The target is dihydroneopterin aldolase, a folate biosynthesis enzyme, from Alphaproteobacteria. The site spans a helical face and neighboring loops, where hydrophobic side chains lie among many acidic ones.

Target sequence: MSEQLVQLDLTDRAAVRTIRLSSISVRDIVVDADIGVHAHEIGQPQPLVISVTLEIDAPRADRIDETIDYNGIVALAEALGMERIGLIETFAQRLASECLDVVGVHSADVTVDKPQALGNGVASTRLVMTAGSSPFRA

Starting 67-residue minibinder: MNPRAVAQLASWIRLFLRSVEDGLEHLEELARTSPEQFERKSAKFRRWASEPTAHYARQIEALLAAS

Predicted structure:
């Protein structure tokens, strides 16, 4: 009796497969930004290269309304480029924080490259920001 | 209508409109203080806002048609 059930269960172990991580990336967004703290940089736009990966709820169906809007990510990055921001770290923190305001986004991984910062090499920052649980709901 | 999709779209639209409002406030100040910067920044603002405005309008229309 139990051997038959176990053997039937083993042949039925063709898996229920689950998604453990679902993410969307937009890479190499180029933004002509008012960035930097040195006097020669203020008022002199320079390119930033931005990559964003968002941890999201996986789409439940093959429909555009079940996924994250790539255009929204680009629009946020470009909007920040219109502001005066000193540090690329601050730019990355702002962008990640705004992405986390979007329903269905659980984590934001942002890289910002400042290719004109150095004569040789590329200055870059990366951070990962996650949605936290509220400490007031205990 | 998918409630998760509605909530997510509302999130994106809220963020976009906040950026539009901030950009328009900045342009209003520049109109008073620096005509050269106003011209430059308003051209940049128009290029930035154009595609997301059209995009979100289409998404709203699609939600309304699906009912």
């Amino acid at each position: 009796m139990s051997e038959q059930l176990v053997q039937l269960d083993l042949t039925d172990r063709a898996a229920v497969r689950t998604i453990r991580l679902s993410s969307i990336s937009v890479r190499d967004i180029v933004v002509d930004a008012d960035i930097g703290v040195h006097a020669h940089e203020i008022g002199q736009p320079q390119p930033l290269v931005i990559s964003v990966t968002l941890e999201i709820d996986a789409p439940r169906a093959d429909r555009i309304d079940e996924t994250i809007d790539y255009n929204g990510i680009v629009a946020l990055a470009e909007a920040l480029g219109m502001e005066r921001i000193g540090l690329i770290e601050t730019f990355a923190q702002r962008l990640a924080s705004e992405c986390l305001d979007v329903v269905g986004v659980h984590s934001a991984d942002v890289t910002v490259d400042k290719p004109q910062a150095l004569g040789n090499g590329v200055a870059s920052t990366r951070l990962v920001m996650t949605a936290g649980s509220s400490p007031f709901r205990a | 209508m998918n409630p998760r999709a509605v909530a997510q779209l509302a999130s994106w639209i809220r963020l976009f409109l906040r950026s539009v409002e901030d950009g328009l406030e900045h342009l209003e100040e520049l109109a008073r203080t620096s005509p050269e910067q106003f011209e430059r920044k308003s051209a940049k603002f128009r290029r930035w806002a154009s595609e997301p405005t059209a995009h979100y309008a289409r998404q709203i229309e699609a939600l309304l048609a699906a009912s």

All structures and binding outcomes here are computational predictions, and none has been measured. Each candidate carries binder substitutions and is compared with the parent sequence, meaning the best design so far.

## Candidate 1

Glutamine 8 to alanine in helix 1 comes with tyrosine 56 to alanine in helix 2. Gln8 rests against target Ile68 and hydrogen-bonds to the Val103 backbone, while Tyr56 grazes target Asp69 and Gly72. In terms of predicted binding, the pair makes the binder far inferior to the parent sequence. No reliable bound arrangement emerges, so the lost Gln8 contacts are only a possible explanation.

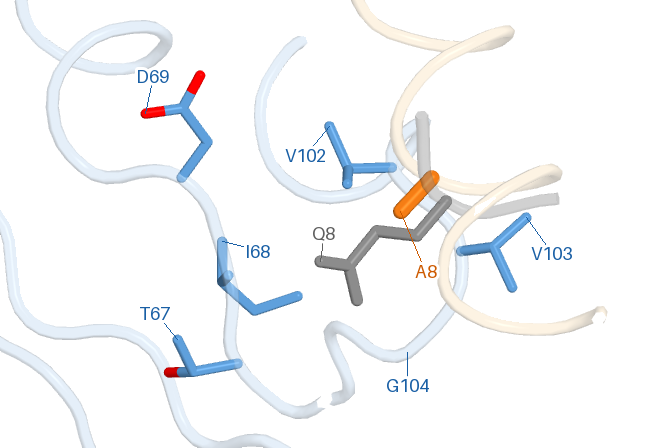
Glutamine 8 to alanine, with the old side chain gray, the new one orange, and target residues including Ile68 and Val103 blue. The close-ups each come from a single predicted structure, whose polar contacts are dashed; a bond that most other predictions lack is treated as absent in the text.

## Candidate 2

Glutamine 8 to arginine alone replaces the same contact with target Ile68 and Val103. With it in place, the binder is predicted to roughly match the parent sequence. Arg8 keeps touching Ile68 and hydrogen-bonds to the target backbone at Asp65, Glu66 and Thr67, apparently an even trade.

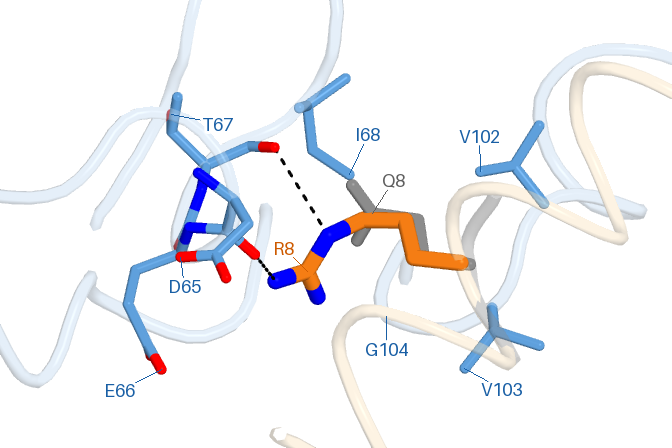
Glutamine 8 to arginine, with target Asp65, Glu66, Thr67, Ile68 and Val103.

## Candidate 3

Leucine 15 to isoleucine alters a helix 1 residue lying against target Leu76, Glu98 and Asp101. This variant is expected to bind about equally well. Ile15 keeps Leu76 and Asp101, while binder Trp12 loses Leu76. The similar hydrophobic side chain seems an adequate replacement.

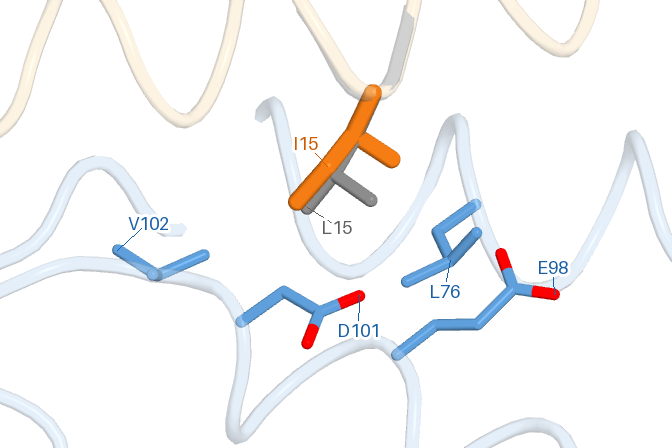
Leucine 15 to isoleucine, with target Leu76, Glu98 and Asp101.

## Candidate 4

Aspartate 22 to arginine changes a helix 1 residue with no stable target contact. The result is a tighter predicted binder and becomes the parent sequence. Arg22 forms salt bridges with target Glu83 and Glu98. A long cation reaching these acids likely gains more than it loses through repulsion from nearby target Arg94.

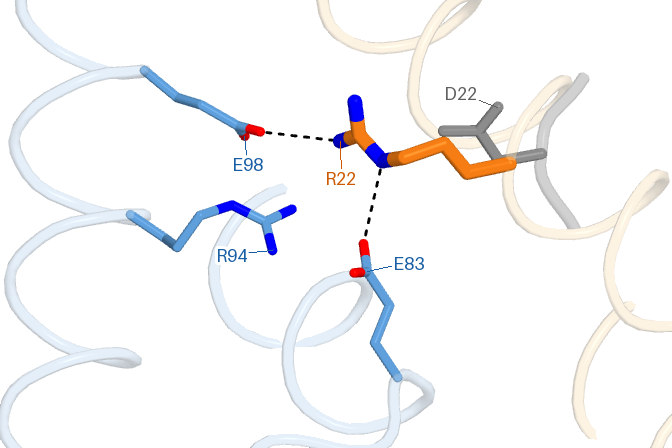
Aspartate 22 to arginine, with target Glu83, Arg94 and Glu98.

## Candidate 5

Tryptophan 12 to glutamine is paired with lysine 44 to arginine. In helix 1, Trp12 covers target Asp69, Gly72, Ile73, Leu76 and Val102. In helix 2, Lys44 touches target Met82 and hydrogen-bonds to the Asp32 backbone. Predicted affinity is compromised. Arg44 preserves the lysine's contacts, whereas Gln12 is left with Val102 and a hydrogen bond to the Asp69 backbone. Lost ring packing is a plausible cause, though neither substitution is isolated.

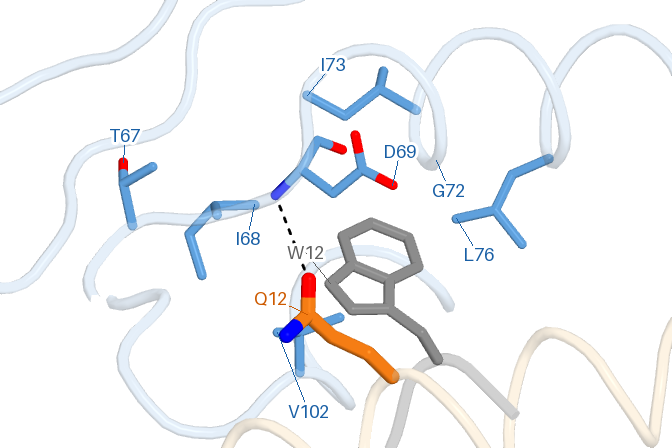
Tryptophan 12 to glutamine, with target Asp69, Gly72, Ile73, Leu76 and Val102.

## Candidate 6

Arginine 4 to glutamate in helix 1 accompanies serine 34 to aspartate in a loop. Arg4 forms a salt bridge with target Asp57, and Ser34 has no lasting contact. With these substitutions, computed affinity stays about where it was. Neither new acid engages the target, suggesting that the bridge is dispensable.

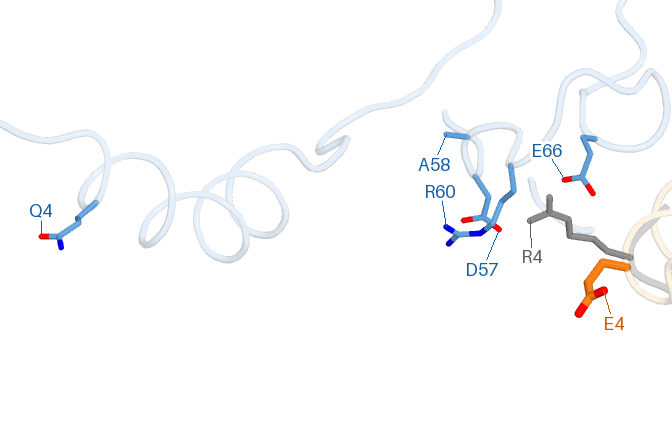
Arginine 4 to glutamate, with target Asp57, Arg60 and Glu66.

## Candidate 7

Leucine 15 to isoleucine returns with glycine 23 to leucine, also in helix 1. Leu15 touches target Leu76, Glu98 and Asp101, while Gly23 has no persistent partner. The pair makes the binder far superior in predicted binding, and both substitutions carry forward.

Leu23 nestles against target Ala79, Met82 and Glu83, Ile15 keeps only Leu76, and binder Arg18 gains a salt bridge to target Glu98. Since Ile15 alone was neutral earlier, the new hydrophobic packing at position 23 is the likely source.

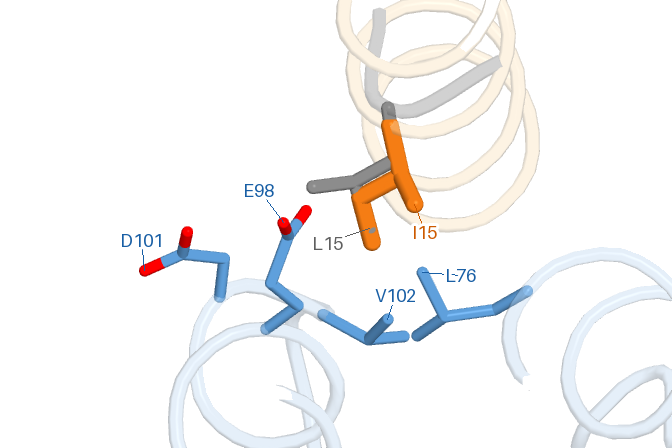
Leucine 15 to isoleucine, with target Leu76, Glu98, Asp101 and Val102.

## Candidate 8

Arginine 4 to methionine joins leucine 23 to lysine. Arg4 now only skims target Asp57 and Arg60, while Leu23 contacts target Ala79, Met82 and Glu83. With both in place, the binder is predicted to underperform the parent sequence by a wide margin. Met4 reaches target Val103. Lys23 retains Ala79 and Met82 and hydrogen-bonds to the Ala79 backbone, but binder Lys41 loses its salt bridge to target Asp34. Placing a charge on a greasy patch may be costly, although Met4 could contribute.

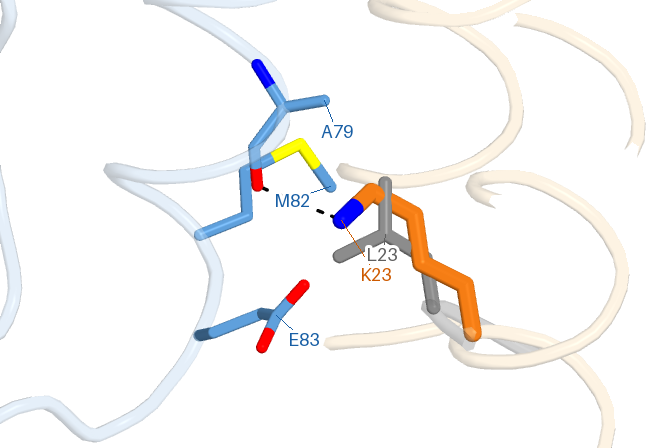
Leucine 23 to lysine, with target Ala79, Met82 and Glu83.

## Candidate 9

Serine 11 to valine and histidine 26 to tryptophan both sit in helix 1. Ser11 touches target Val102 and hydrogen-bonds to the Val103 backbone, while His26 brushes target Met82, Glu83 and Arg84. This variant is expected to bind far worse. It cannot be placed reliably on the target, so contacts cannot tell us whether the lost hydroxyl or the added bulk is responsible.

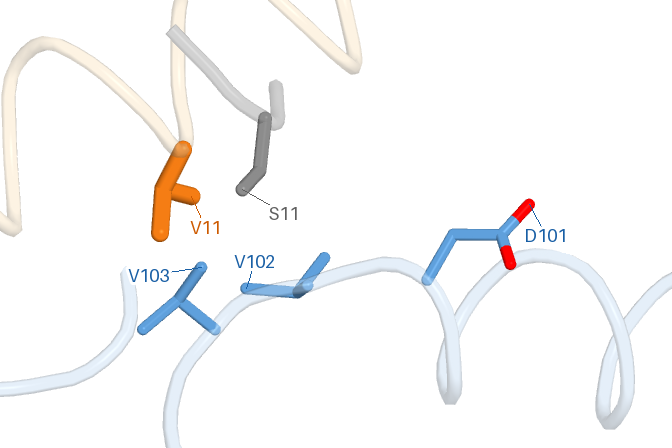
Serine 11 to valine, with the variant overlaid on the earlier design's pose beside target Asp101, Val102 and Val103.

## Candidate 10

Serine 11 to tyrosine alone replaces that small residue beside target Val102 and Val103. The result is a looser predicted binder. Tyr11 lies against target Asp101, Val102 and Val103 but lacks the backbone hydrogen bond, and binder Ala7 and Gln8 lose touch with Val103. A small hydroxyl side chain seems to suit this close approach better.

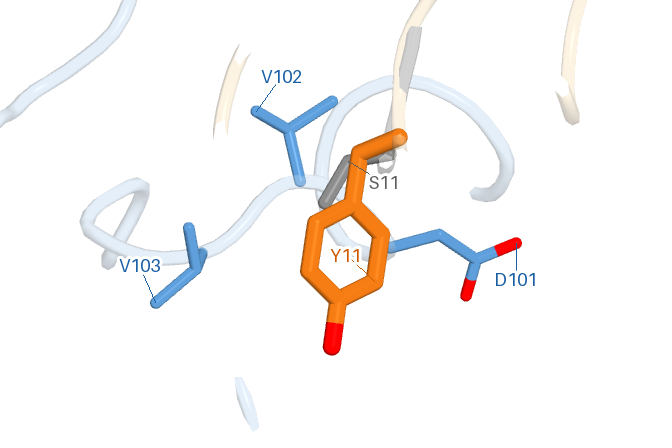
Serine 11 to tyrosine, with target Asp101, Val102 and Val103.

## Candidate 11

Alanine 5 to arginine in helix 1 comes with leucine 23 to serine. Ala5 touches target Asp65, and Leu23 covers target Ala79, Met82 and Glu83. Predicted affinity is severely compromised. Arg5 still meets Asp65, but Ser23 hardly reaches Met82, and binder Lys44 loses a salt bridge to target Asp32. This fits a need for hydrophobic bulk at position 23, though the substitutions are not separated.

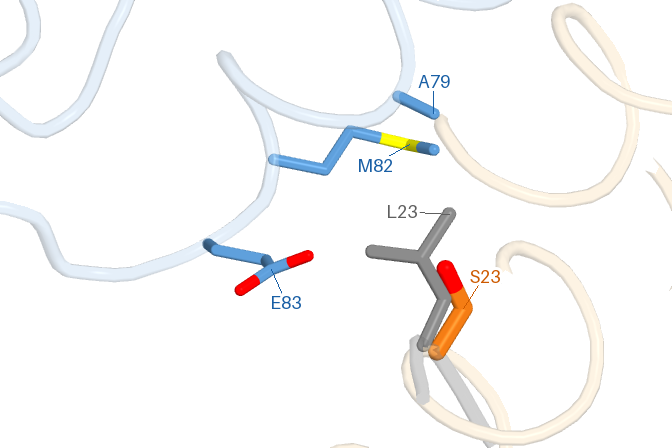
Leucine 23 to serine, with target Ala79, Met82 and Glu83.

## Candidate 12

Tryptophan 12 to tyrosine changes the ring now resting on target Ile68, Gly72, Ile73 and Val102. With this substitution, affinity is expected to decrease. Tyr12 keeps Val102 and hydrogen-bonds to the target Asp69 backbone, but gives up Ile68, Gly72 and Ile73. As with glutamine, a polar bond apparently cannot replace the broad indole surface.

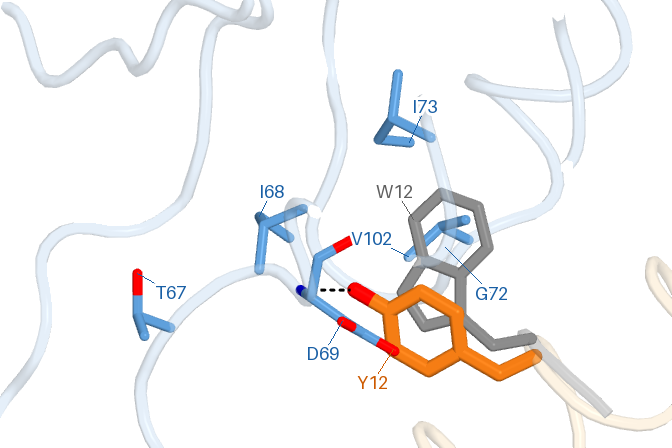
Tryptophan 12 to tyrosine, with target Ile68, Asp69, Gly72, Ile73 and Val102.

## Candidate 13

Alanine 5 to leucine is combined with lysine 44 to asparagine. Ala5 meets target Asp65. Lys44 touches target Met82 and holds Asp32 through a salt bridge and a backbone hydrogen bond. In modelled binding, the pair leaves the binder on par with the parent sequence. Leu5 only grazes Asp65, and Asn44 keeps just Met82. The Asp32 bonds may be worth little, or new contacts from binder His26 and Gln37 may compensate.

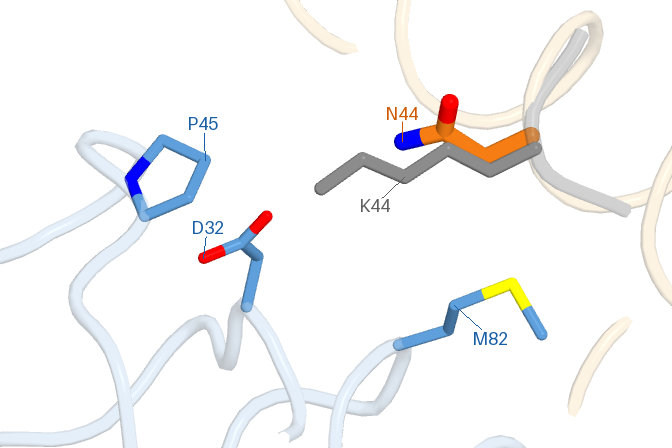
Lysine 44 to asparagine, with target Asp32, Pro45 and Met82.

## Candidate 14

Glutamine 8 to arginine returns alongside proline 52 to glutamine in helix 2. Gln8 now contacts only target Val103, and Pro52 scarcely reaches target Ala75. With both in place, the binder is predicted to greatly outperform the parent sequence, and both carry forward.

Arg8 hydrogen-bonds to the target backbone at Asp65 and Thr67 and lies along Glu66, Ile68 and Val103. Gln52 hydrogen-bonds to target Asn71 and rests on Ala75, and removing proline may also steady the helix. Arg8 was neutral in an earlier background, so the gain could come from Gln52 or from the combination.

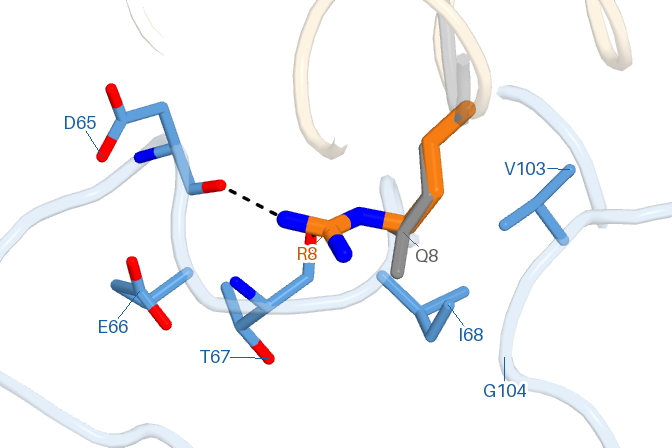
Glutamine 8 to arginine, with target Asp65, Thr67, Ile68 and Val103.

## Candidate 15

Alanine 7 to glutamate in helix 1 accompanies glutamine 52 to arginine. Ala7 touches target Val103, while Gln52 engages target Asn71 and Ala75. This variant is expected to bind about equally well. Glu7 keeps Val103, and Arg52 keeps Ala75 without the Asn71 hydrogen bond, which therefore looks inessential.

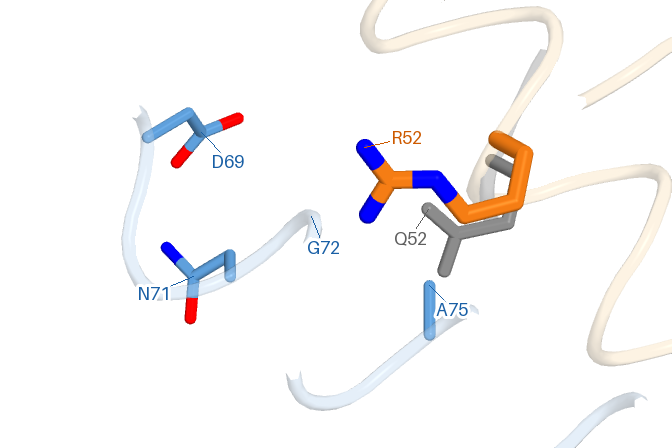
Glutamine 52 to arginine, with target Asn71 and Ala75.

## Candidate 16

Arginine 8 to asparagine shortens the side chain bonded to the target backbone at Asp65 and Thr67. The resulting binder is predicted to be about as tight as the parent sequence. Asn8 hydrogen-bonds to the target Val103 backbone instead, while binder Asn2 and Arg4 gain backbone bonds to target Asp65 and Ala58, respectively. These alternatives seem to balance the loss.

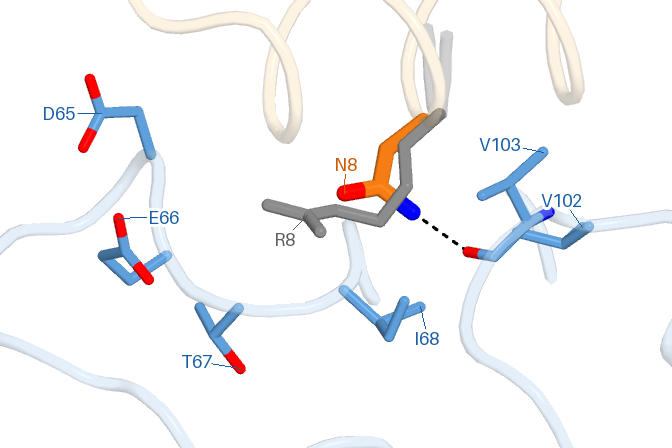
Arginine 8 to asparagine, with target Asp65, Thr67 and Val103.

## Candidate 17

Leucine 23 to isoleucine reshapes the side chain on target Ala79, Met82 and Glu83. Predicted affinity is essentially unaltered. Ile23 keeps Ala79 and Met82 but not Glu83, suggesting that nonpolar coverage matters more than exact branching.

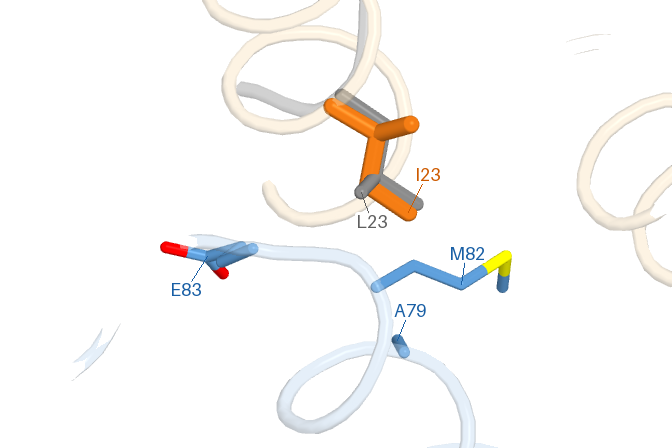
Leucine 23 to isoleucine, with target Ala79, Met82 and Glu83.

## Candidate 18

Phenylalanine 45 to isoleucine and glutamine 59 to serine change helix 2 residues that lightly brush target Met82 and Asp69, respectively. With these substitutions, affinity is expected to stay put. Ile45 settles against Met82, Ser59 has no stable partner, and binder Lys44 loses its salt bridge to target Asp32. Small gains and losses may cancel.

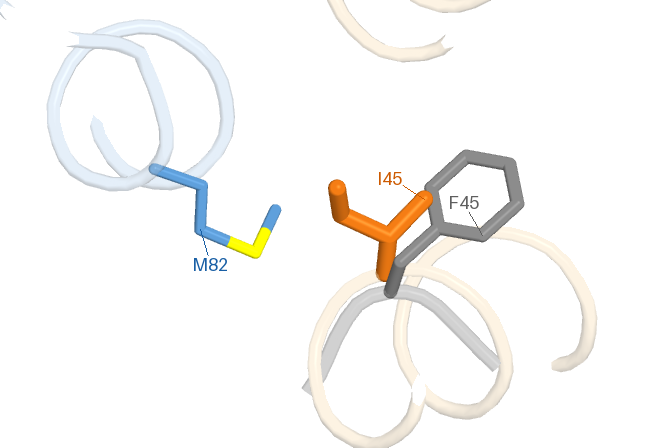
Phenylalanine 45 to isoleucine, with target Met82.

## The final design and its lessons

Candidate 14 is the best design, with a confidently modelled interface and far better predicted binding than the start. It carries glutamine 8 to arginine, leucine 15 to isoleucine, aspartate 22 to arginine, glycine 23 to leucine and proline 52 to glutamine.

Final sequence: MNPRAVARLASWIRIFLRSVERLLEHLEELARTSPEQFERKSAKFRRWASEQTAHYARQIEALLAAS

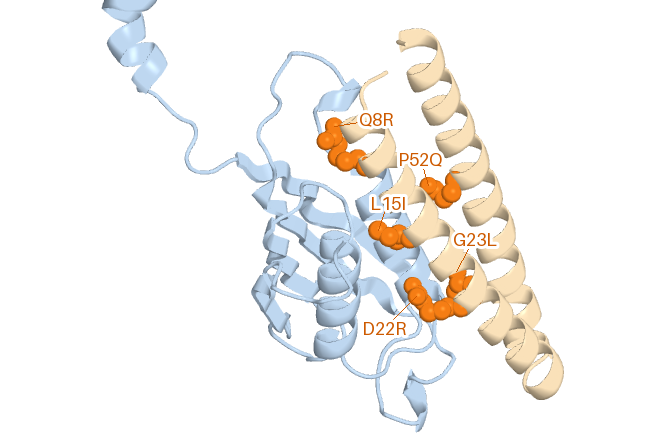
The final complex, with the target pale blue, the binder pale orange, and side chains that differ from the start as orange spheres.

The predictions favor hydrophobic anchors bordered by polar contacts. Binder position 12 prefers tryptophan across target Ile68, Gly72, Ile73 and Val102, and position 23 prefers leucine or isoleucine over target Ala79 and Met82. Serine suits position 11 beside the target Val103 backbone, and arginine suits position 22 between target Glu83 and Glu98.

Position 8 accepts several polar side chains able to reach the target backbone, and position 52 accepts glutamine or arginine, possibly because both suit a helix better than proline. Positions 4, 5, 7, 15 and 44 each tolerate some change. Binder Arg18, Trp48 and His55 also line the modelled interface, but their importance is untested.

The predictions argue against a smaller side chain at position 12 or a bulky one at 11. Less certainly, since the evidence comes from paired substitutions, they also disfavor a charged or small polar residue at 23 and trimming both 8 and 56 to alanine.